Q: Which surface of the target does the binder cover?

A: The target is a BlaI/MecI/CopY family transcriptional regulator from Oscillospiraceae. The binder, an antibody Fv, covers a helical patch, nearby strands and the positively charged loop between those strands.

Q: Here is the target: MPEQYFTFSKKEQELMELFWDAGTPLARGEILERAANRKTSWKPNSVHILVNSLMEKGALEVAGYYLSSRKLGRTFQPTLTLQDYRLMQVKHAVILAVEAGVSAKEIKAAVDEGLK

Here is the starting antibody: VH: EVQLQQSGPELVQPGASVKISCKTSGYTFTLYSMHWVKQSHGKSLEWIGGIIAQTREASYKQSFKDKATLTVDKSSSTAYMELNSLTSEDSAVYYCATENLKYWGQGTLVTVSA VL: DILLTQSPAILSVSPGERVSFSCRASQSVKSDLHWFQQRINGSPRLLIEYTDSLQSGIPSRFSGSGSGTDFTLTINSVESEDIADYYCQQSEDFPDTFGSGTKLEIK

Folding the sequences together gives this model.
Amino acid sequence: MPEQYFTFSKKEQELMELFWDAGTPLARGEILERAANRKTSWKPNSVHILVNSLMEKGALEVAGYYLSSRKLGRTFQPTLTLQDYRLMQVKHAVILAVEAGVSAKEIKAAVDEGLK
Amino acid sequence: EVQLQQSGPELVQPGASVKISCKTSGYTFTLYSMHWVKQSHGKSLEWIGGIIAQTREASYKQSFKDKATLTVDKSSSTAYMELNSLTSEDSAVYYCATENLKYWGQGTLVTVSA
Amino acid sequence: DILLTQSPAILSVSPGERVSFSCRASQSVKSDLHWFQQRINGSPRLLIEYTDSLQSGIPSRFSGSGSGTDFTLTINSVESEDIADYYCQQSEDFPDTFGSGTKLEIK
Repeated sequence: MPEQYFTFSKKEQELMELFWDAGTPLARGEILERAANRKTSWKPNSVHILVNSLMEKGALEVAGYYLSSRKLGRTFQPTLTLQDYRLMQVKHAVILAVEAGVSAKEIKAAVDEGLK
Repeated sequence: EVQLQQSGPELVQPGASVKISCKTSGYTFTLYSMHWVKQSHGKSLEWIGGIIAQTREASYKQSFKDKATLTVDKSSSTAYMELNSLTSEDSAVYYCATENLKYWGQGTLVTVSA
Repeated sequence: DILLTQSPAILSVSPGERVSFSCRASQSVKSDLHWFQQRINGSPRLLIEYTDSLQSGIPSRFSGSGSGTDFTLTINSVESEDIADYYCQQSEDFPDTFGSGTKLEIK
């Protein structure tokens, strides 16, 4: 079976980066607090839509629960690291290049150039 | 498909206890909280409390702390609410609902006879 | 606990009319305000989550707006199937609380 690879919208990518920067499970309120200190393209009211979309894609998962005197709800975390995501992007770019007729030699040369 | 099936109606005497079940299917029971809501005849909805199925930790509205006890059975994916020391004020329809009140049971009528 | 006050208690309108339901919170609930429909003998049904997010399967004639303490549910063109009680609910502060409800009647 092919490895899972993700296609994120701009808003979804911004949310995943927020999670990777945090490095810990976050509840909705924590997401909103962190987002307030960033320039994001999405509105606070839409964060639940983005979380649900990323969970449906398999990029976020429920990590546990947040229970406090103020809120009761779920915490979330990425299913993959930033490194895993970047490697997925490299693999996908190679697949697209092959489909466009780029030779294996040309692809390897490009990778070698990128590693400099 | 998510389903919440509650136990049937109860007719009980003042001072008795009742235990309402809420059997769930169609989702991973332990990943979400379960909530209970009271609706007296002709009145609004009142949140009673919620329970985290994974940890069994429950939180209650203050007015229900001495009235209601929430439990879960993970192996059967079933949530329970026990109401004690029943009075006529406890006559109502009681609902279970999933986290964020997304999916609701059909309701359980409790009638406390005089 | 956050008090949610719904007004009016009863709305009576003709089919096809636009109707708005008001919910006012005793303190800011930010955007954490949700709307439910309850038909006679039915369980509550989530219509709108987080002020304006329409749930899947809910007709597009339903919409929500507001922020902070003042929120509105709107039905653009009322249909006979919309006869029900409507409740707001907040999840910003523990414990969750519901509004008093507004009954929609069709003339």

How should I read the comparisons?

A: All structures and binding effects come from computation, not measurement. Each round is compared with the working design, the best so far. Numbering is sequential along each chain, and residues without a heavy-chain or light-chain label are the target's.

Q: What happens with light-chain T51Y and D93W, where the old residues only graze N45 and R70, respectively?

A: Predicted affinity decreases, so the starting design stays. No reliable pose emerges to explain why.

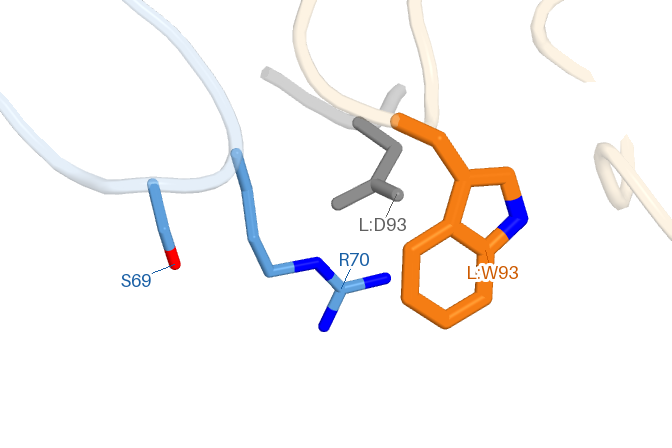
Light-chain D93W near target S69 and R70, with the old side chain gray, the new one orange and target residues blue. Here and below, any dashes link polar atoms that lie close in one sampled model; the description keeps to bonds found in a majority of the models.

Q: Light-chain S53 hydrogen-bonds to H48, and light-chain E92 brushes R70 and K71. What about S53V with E92D?

A: The pair is predicted to bind more tightly and becomes the working design. The valine rests against N45, the aspartate has no lasting contact, and heavy-chain T55 meets Y65. Added packing may outweigh the lost hydrogen bond.

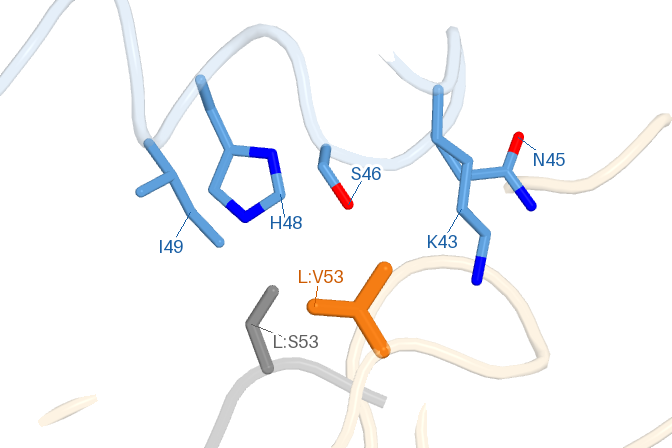
Light-chain S53V near target N45, H48 and I49.

Q: And light-chain D32E with F94L? The aspartate now hardly reaches R28 and K71, while the phenylalanine lies against S69 and R70, bonding backbone to backbone with R70.

A: Predicted affinity increases greatly, and both mutations are kept. The glutamate forms a salt bridge with R28, plausibly through its longer reach. The leucine keeps the backbone bond and packs against R70 and K71, perhaps fitting the loop better. Either could drive the gain.

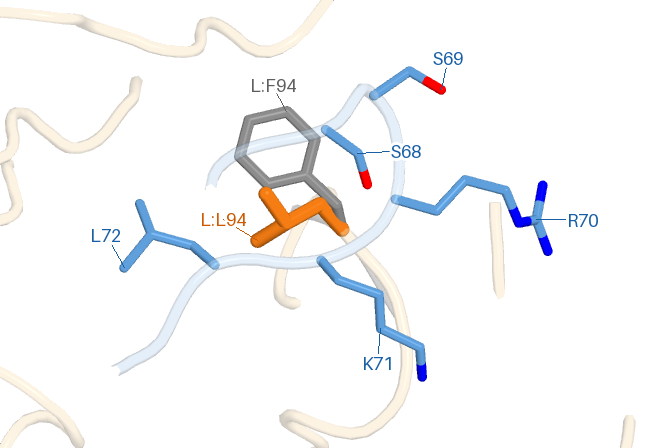
Light-chain F94L near target S69, R70 and K71.

Q: Light-chain D92 now holds K71 by a salt bridge and a backbone hydrogen bond, while light-chain D96 has no stable contact. What do D92E and D96Y do?

A: They are expected to enhance affinity and are carried forward. The restored glutamate keeps both links, the tyrosine grazes L72, and light-chain L94 gains packing there. Removing a charge beside the hydrophobic L72 may help.

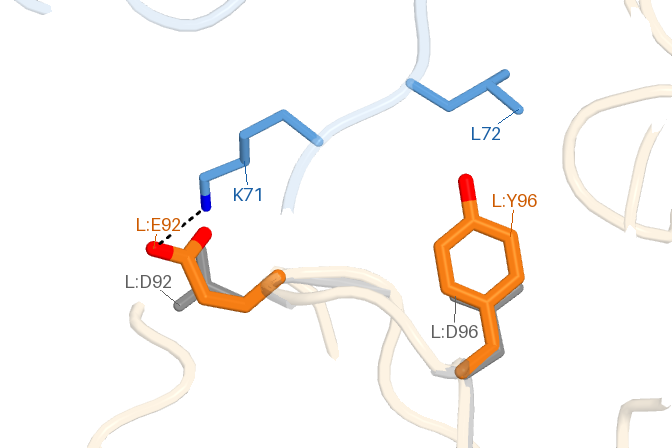
Light-chain D92E and D96Y near target K71 and L72.

Q: What about light-chain Y50D and L94Y? The old tyrosine lies against R28 and H48 with a backbone hydrogen bond to N45, and the leucine contacts R70, K71 and L72.

A: This variant comes out far behind in the prediction and is dropped. Its pose is uncertain, so lost aromatic packing and crowding at the loop are only guesses.

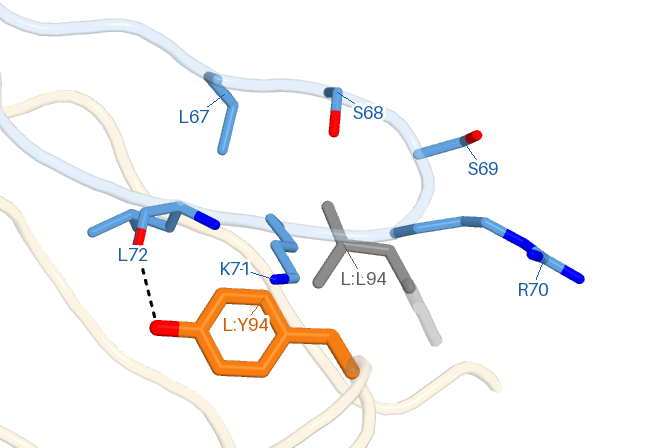
Light-chain L94Y near target R70, K71 and L72.

Q: Suppose that leucine shrinks, with light-chain L94V alongside heavy-chain L31M? Heavy-chain L31 touches V62 and makes a backbone hydrogen bond to R74.

A: The predicted effect is negative, and neither is kept. The methionine instead has a backbone bond to Y65, and the valine holds R70 and K71 but misses L72. Reduced hydrophobic contact is a likely cost.

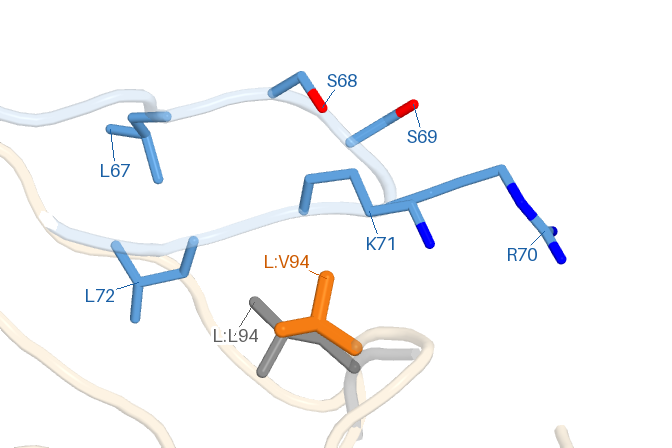
Light-chain L94V near target R70, K71 and L72.

Q: Heavy-chain E57 skims L67, and light-chain E92 pairs with K71. How do heavy-chain E57I and light-chain E92Y fare?

A: The variant is predicted to bind more weakly and is set aside. The isoleucine still only skims L67. The tyrosine keeps the backbone bond to K71 without the salt bridge, and light-chain E32 loses its bridge to R28. Weaker charge pairing may be responsible.

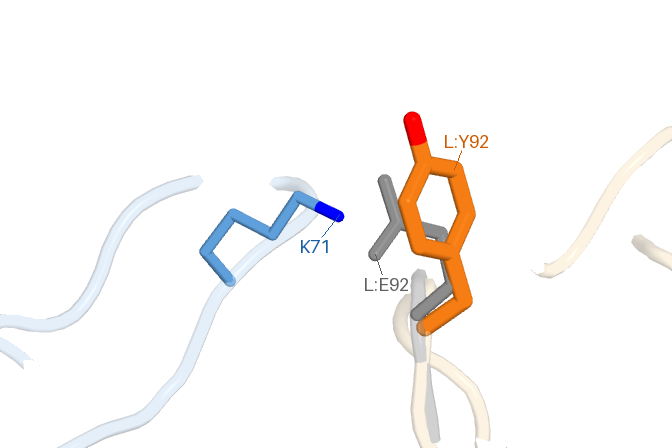
Light-chain E92Y near target K71.

Q: Light-chain E32 forms a salt bridge with R28, as light-chain D93 does with R70 and K71. What follows from E32P and D93N?

A: Predicted affinity is about the same, so the working design stands. The proline makes no lasting contact, but the asparagine packs against R70 and hydrogen-bonds to K71, which may offset the lost bridges.

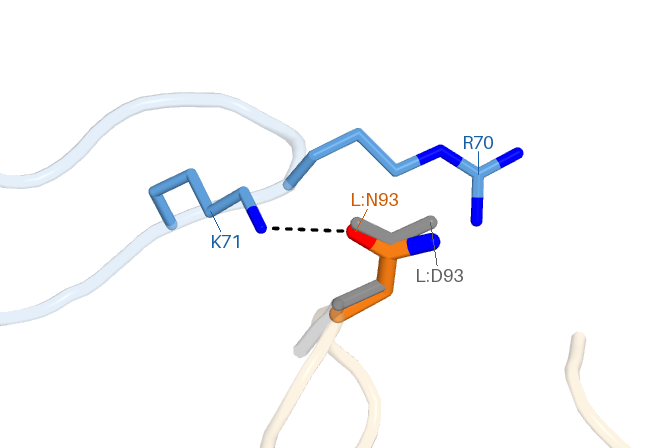
Light-chain D93N near target R70 and K71.

Q: How about heavy-chain Y32A with light-chain L94R? The tyrosine rests on R74, and the leucine on R70, K71 and L72.

A: Predicted affinity decreases sharply, and both are discarded. The alanine has a backbone bond to Y65 but no R74 packing. The arginine keeps R70 and bonds to the S68 backbone, but gives up K71 and L72. Lost packing and extra positive charge beside a basic loop could both hurt.

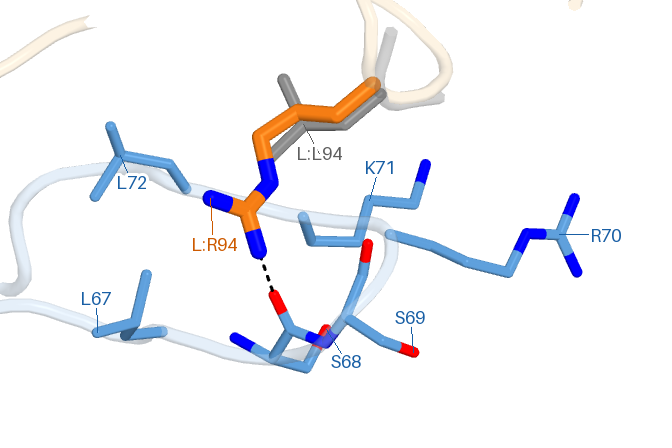
Light-chain L94R near target S68, R70, K71 and L72.

Q: And heavy-chain L31I with light-chain T51S, where the leucine contacts V62 and R74 and the threonine brushes N45?

A: The pair comes out about level in the prediction and is not adopted. The isoleucine keeps V62, though not the backbone bond to R74, and the serine still brushes N45. Similar side chains seem to serve similarly here.

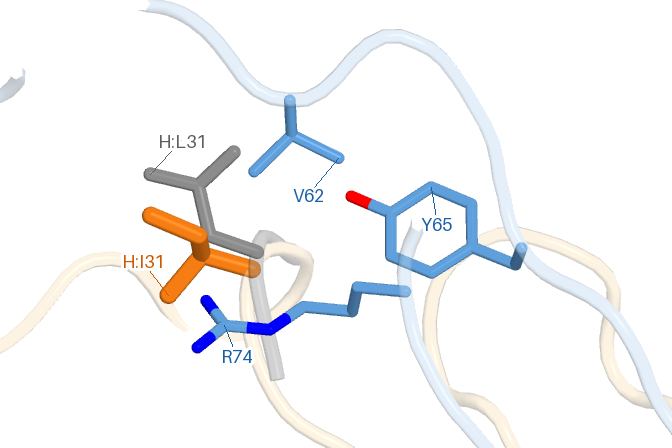
Heavy-chain L31I near target V62, Y65 and R74.

Q: What do heavy-chain Y32F and light-chain E92D do, given the tyrosine's packing with R74 and the glutamate's links to K71?

A: The predicted effect is roughly neutral, leaving the working design unchanged. Those contacts persist, suggesting that the ring needs no hydroxyl and that either acid suits K71. It also hints that light-chain D96Y supplies the gain in the fourth round.

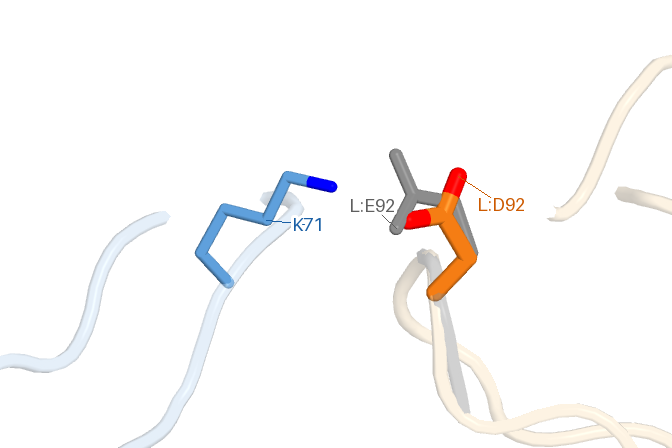
Light-chain E92D near target K71.

Q: Light-chain V53 sits against N45 and H48, and light-chain Y96 lightly touches L72. What about V53Y and Y96I?

A: They are expected to reduce affinity and are left out. The new tyrosine also reaches S46 and I49, but the isoleucine has no stable contact and heavy-chain H35 loses L72. Wider helix contact may not repay a looser fit around L72.

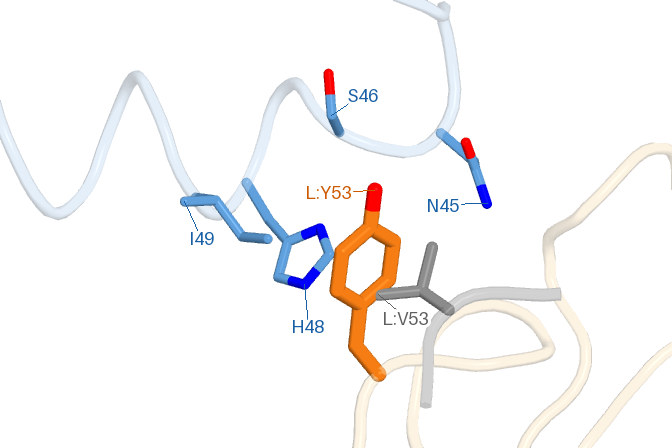
Light-chain V53Y near target N45, S46, H48 and I49.

Q: What happens with heavy-chain T30G and light-chain Y50K? The threonine has a backbone hydrogen bond to Y65, and the tyrosine engages R28, N45 and H48.

A: The predicted effect is strongly negative, so neither stays. There is no dependable pose, though lysine near R28 could be repelled, and glycine could loosen its own loop.

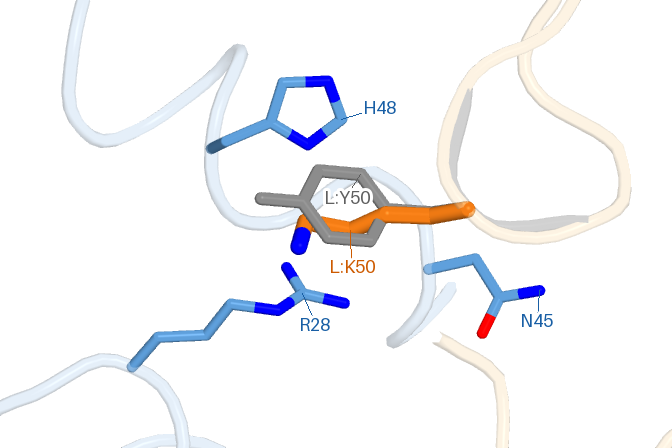
Light-chain Y50K, laid onto the earlier design's pose, near target R28, N45 and H48.

Q: Heavy-chain S59 contacts L67, and light-chain T51 grazes N45. How do heavy-chain S59Y and light-chain T51I compare?

A: They come out behind in the prediction and are dropped. The tyrosine reaches L67 and L72, while the isoleucine still grazes N45. The larger ring may shift its neighbours: despite new contacts elsewhere, heavy-chain T30 loses Y65, heavy-chain L31 loses V62 and heavy-chain H35 loses L72.

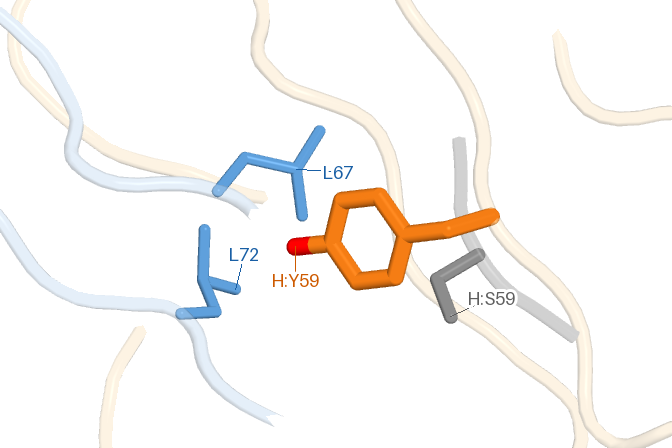
Heavy-chain S59Y near target L67 and L72.

Q: And heavy-chain Y32F with H35R, whose old side chains lie against R74 and L72, respectively?

A: This variant is predicted to bind much more weakly and is rejected. Both contacts remain, so they do not explain it. Since the phenylalanine appears tolerated earlier, suspicion falls on the arginine, a long, charged side chain beside hydrophobic L72.

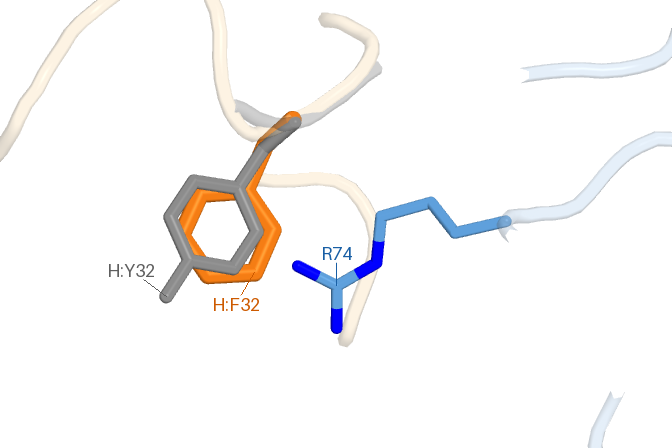
Heavy-chain Y32F near target R74.

Q: What about light-chain E32L and D93P, replacing the acids that pair with R28 and with R70 and K71?

A: They are expected to reduce affinity greatly and are not kept. The leucine scarcely reaches R28, the proline rests on R70, and light-chain E92 trades both its bonds to K71 for simple packing. Because an earlier pair removes the same acids without predicted cost, lost polar bonding to K71, perhaps through proline's rigid backbone, is the likelier cause.

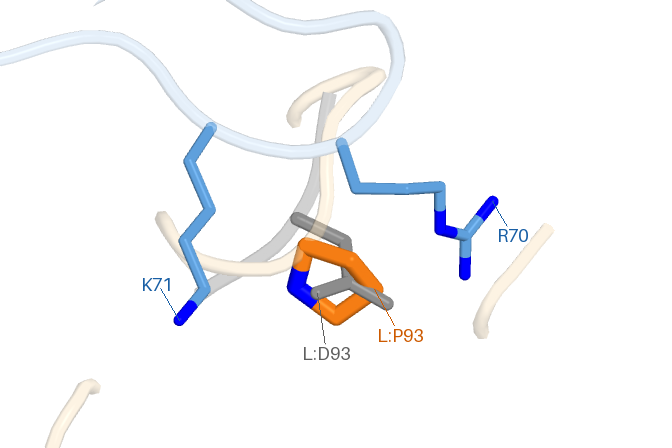
Light-chain D93P near target R70 and K71.

Q: Which design is best overall?

A: The working design from the fourth round, with light-chain D32E, S53V, F94L and D96Y and an unchanged heavy chain. It is predicted to bind far more tightly than the start, with a confidently modelled interface.

Its sequence is: VH: EVQLQQSGPELVQPGASVKISCKTSGYTFTLYSMHWVKQSHGKSLEWIGGIIAQTREASYKQSFKDKATLTVDKSSSTAYMELNSLTSEDSAVYYCATENLKYWGQGTLVTVSA VL: DILLTQSPAILSVSPGERVSFSCRASQSVKSELHWFQQRINGSPRLLIEYTDVLQSGIPSRFSGSGSGTDFTLTINSVESEDIADYYCQQSEDLPYTFGSGTKLEIK

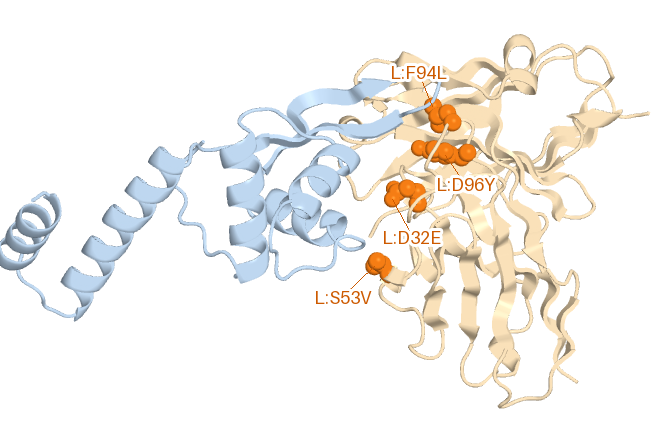
The whole final complex, with the target pale blue, the binder pale orange and side chains that differ from the start as orange spheres.

Q: What does this target want from a binder?

A: At the basic loop, the predictions favor an acid at light-chain 92, aspartate or asparagine at light-chain 93, and leucine at light-chain 94. Around L72, they favor light-chain Y96 and heavy-chain H35. Along the strands, they support leucine or isoleucine at heavy-chain 31 against V62, and an aromatic ring at heavy-chain 32 against R74, which also pairs with heavy-chain E99. The helical patch suits light-chain Y50, V53 and E32, though that glutamate appears replaceable.

The predictions disfavor new positive charges at the interface, losing polar bonds to K71, and extra bulk at light-chain 51 or heavy-chain 59. Since the mutations come in pairs, each single-position preference remains an inference.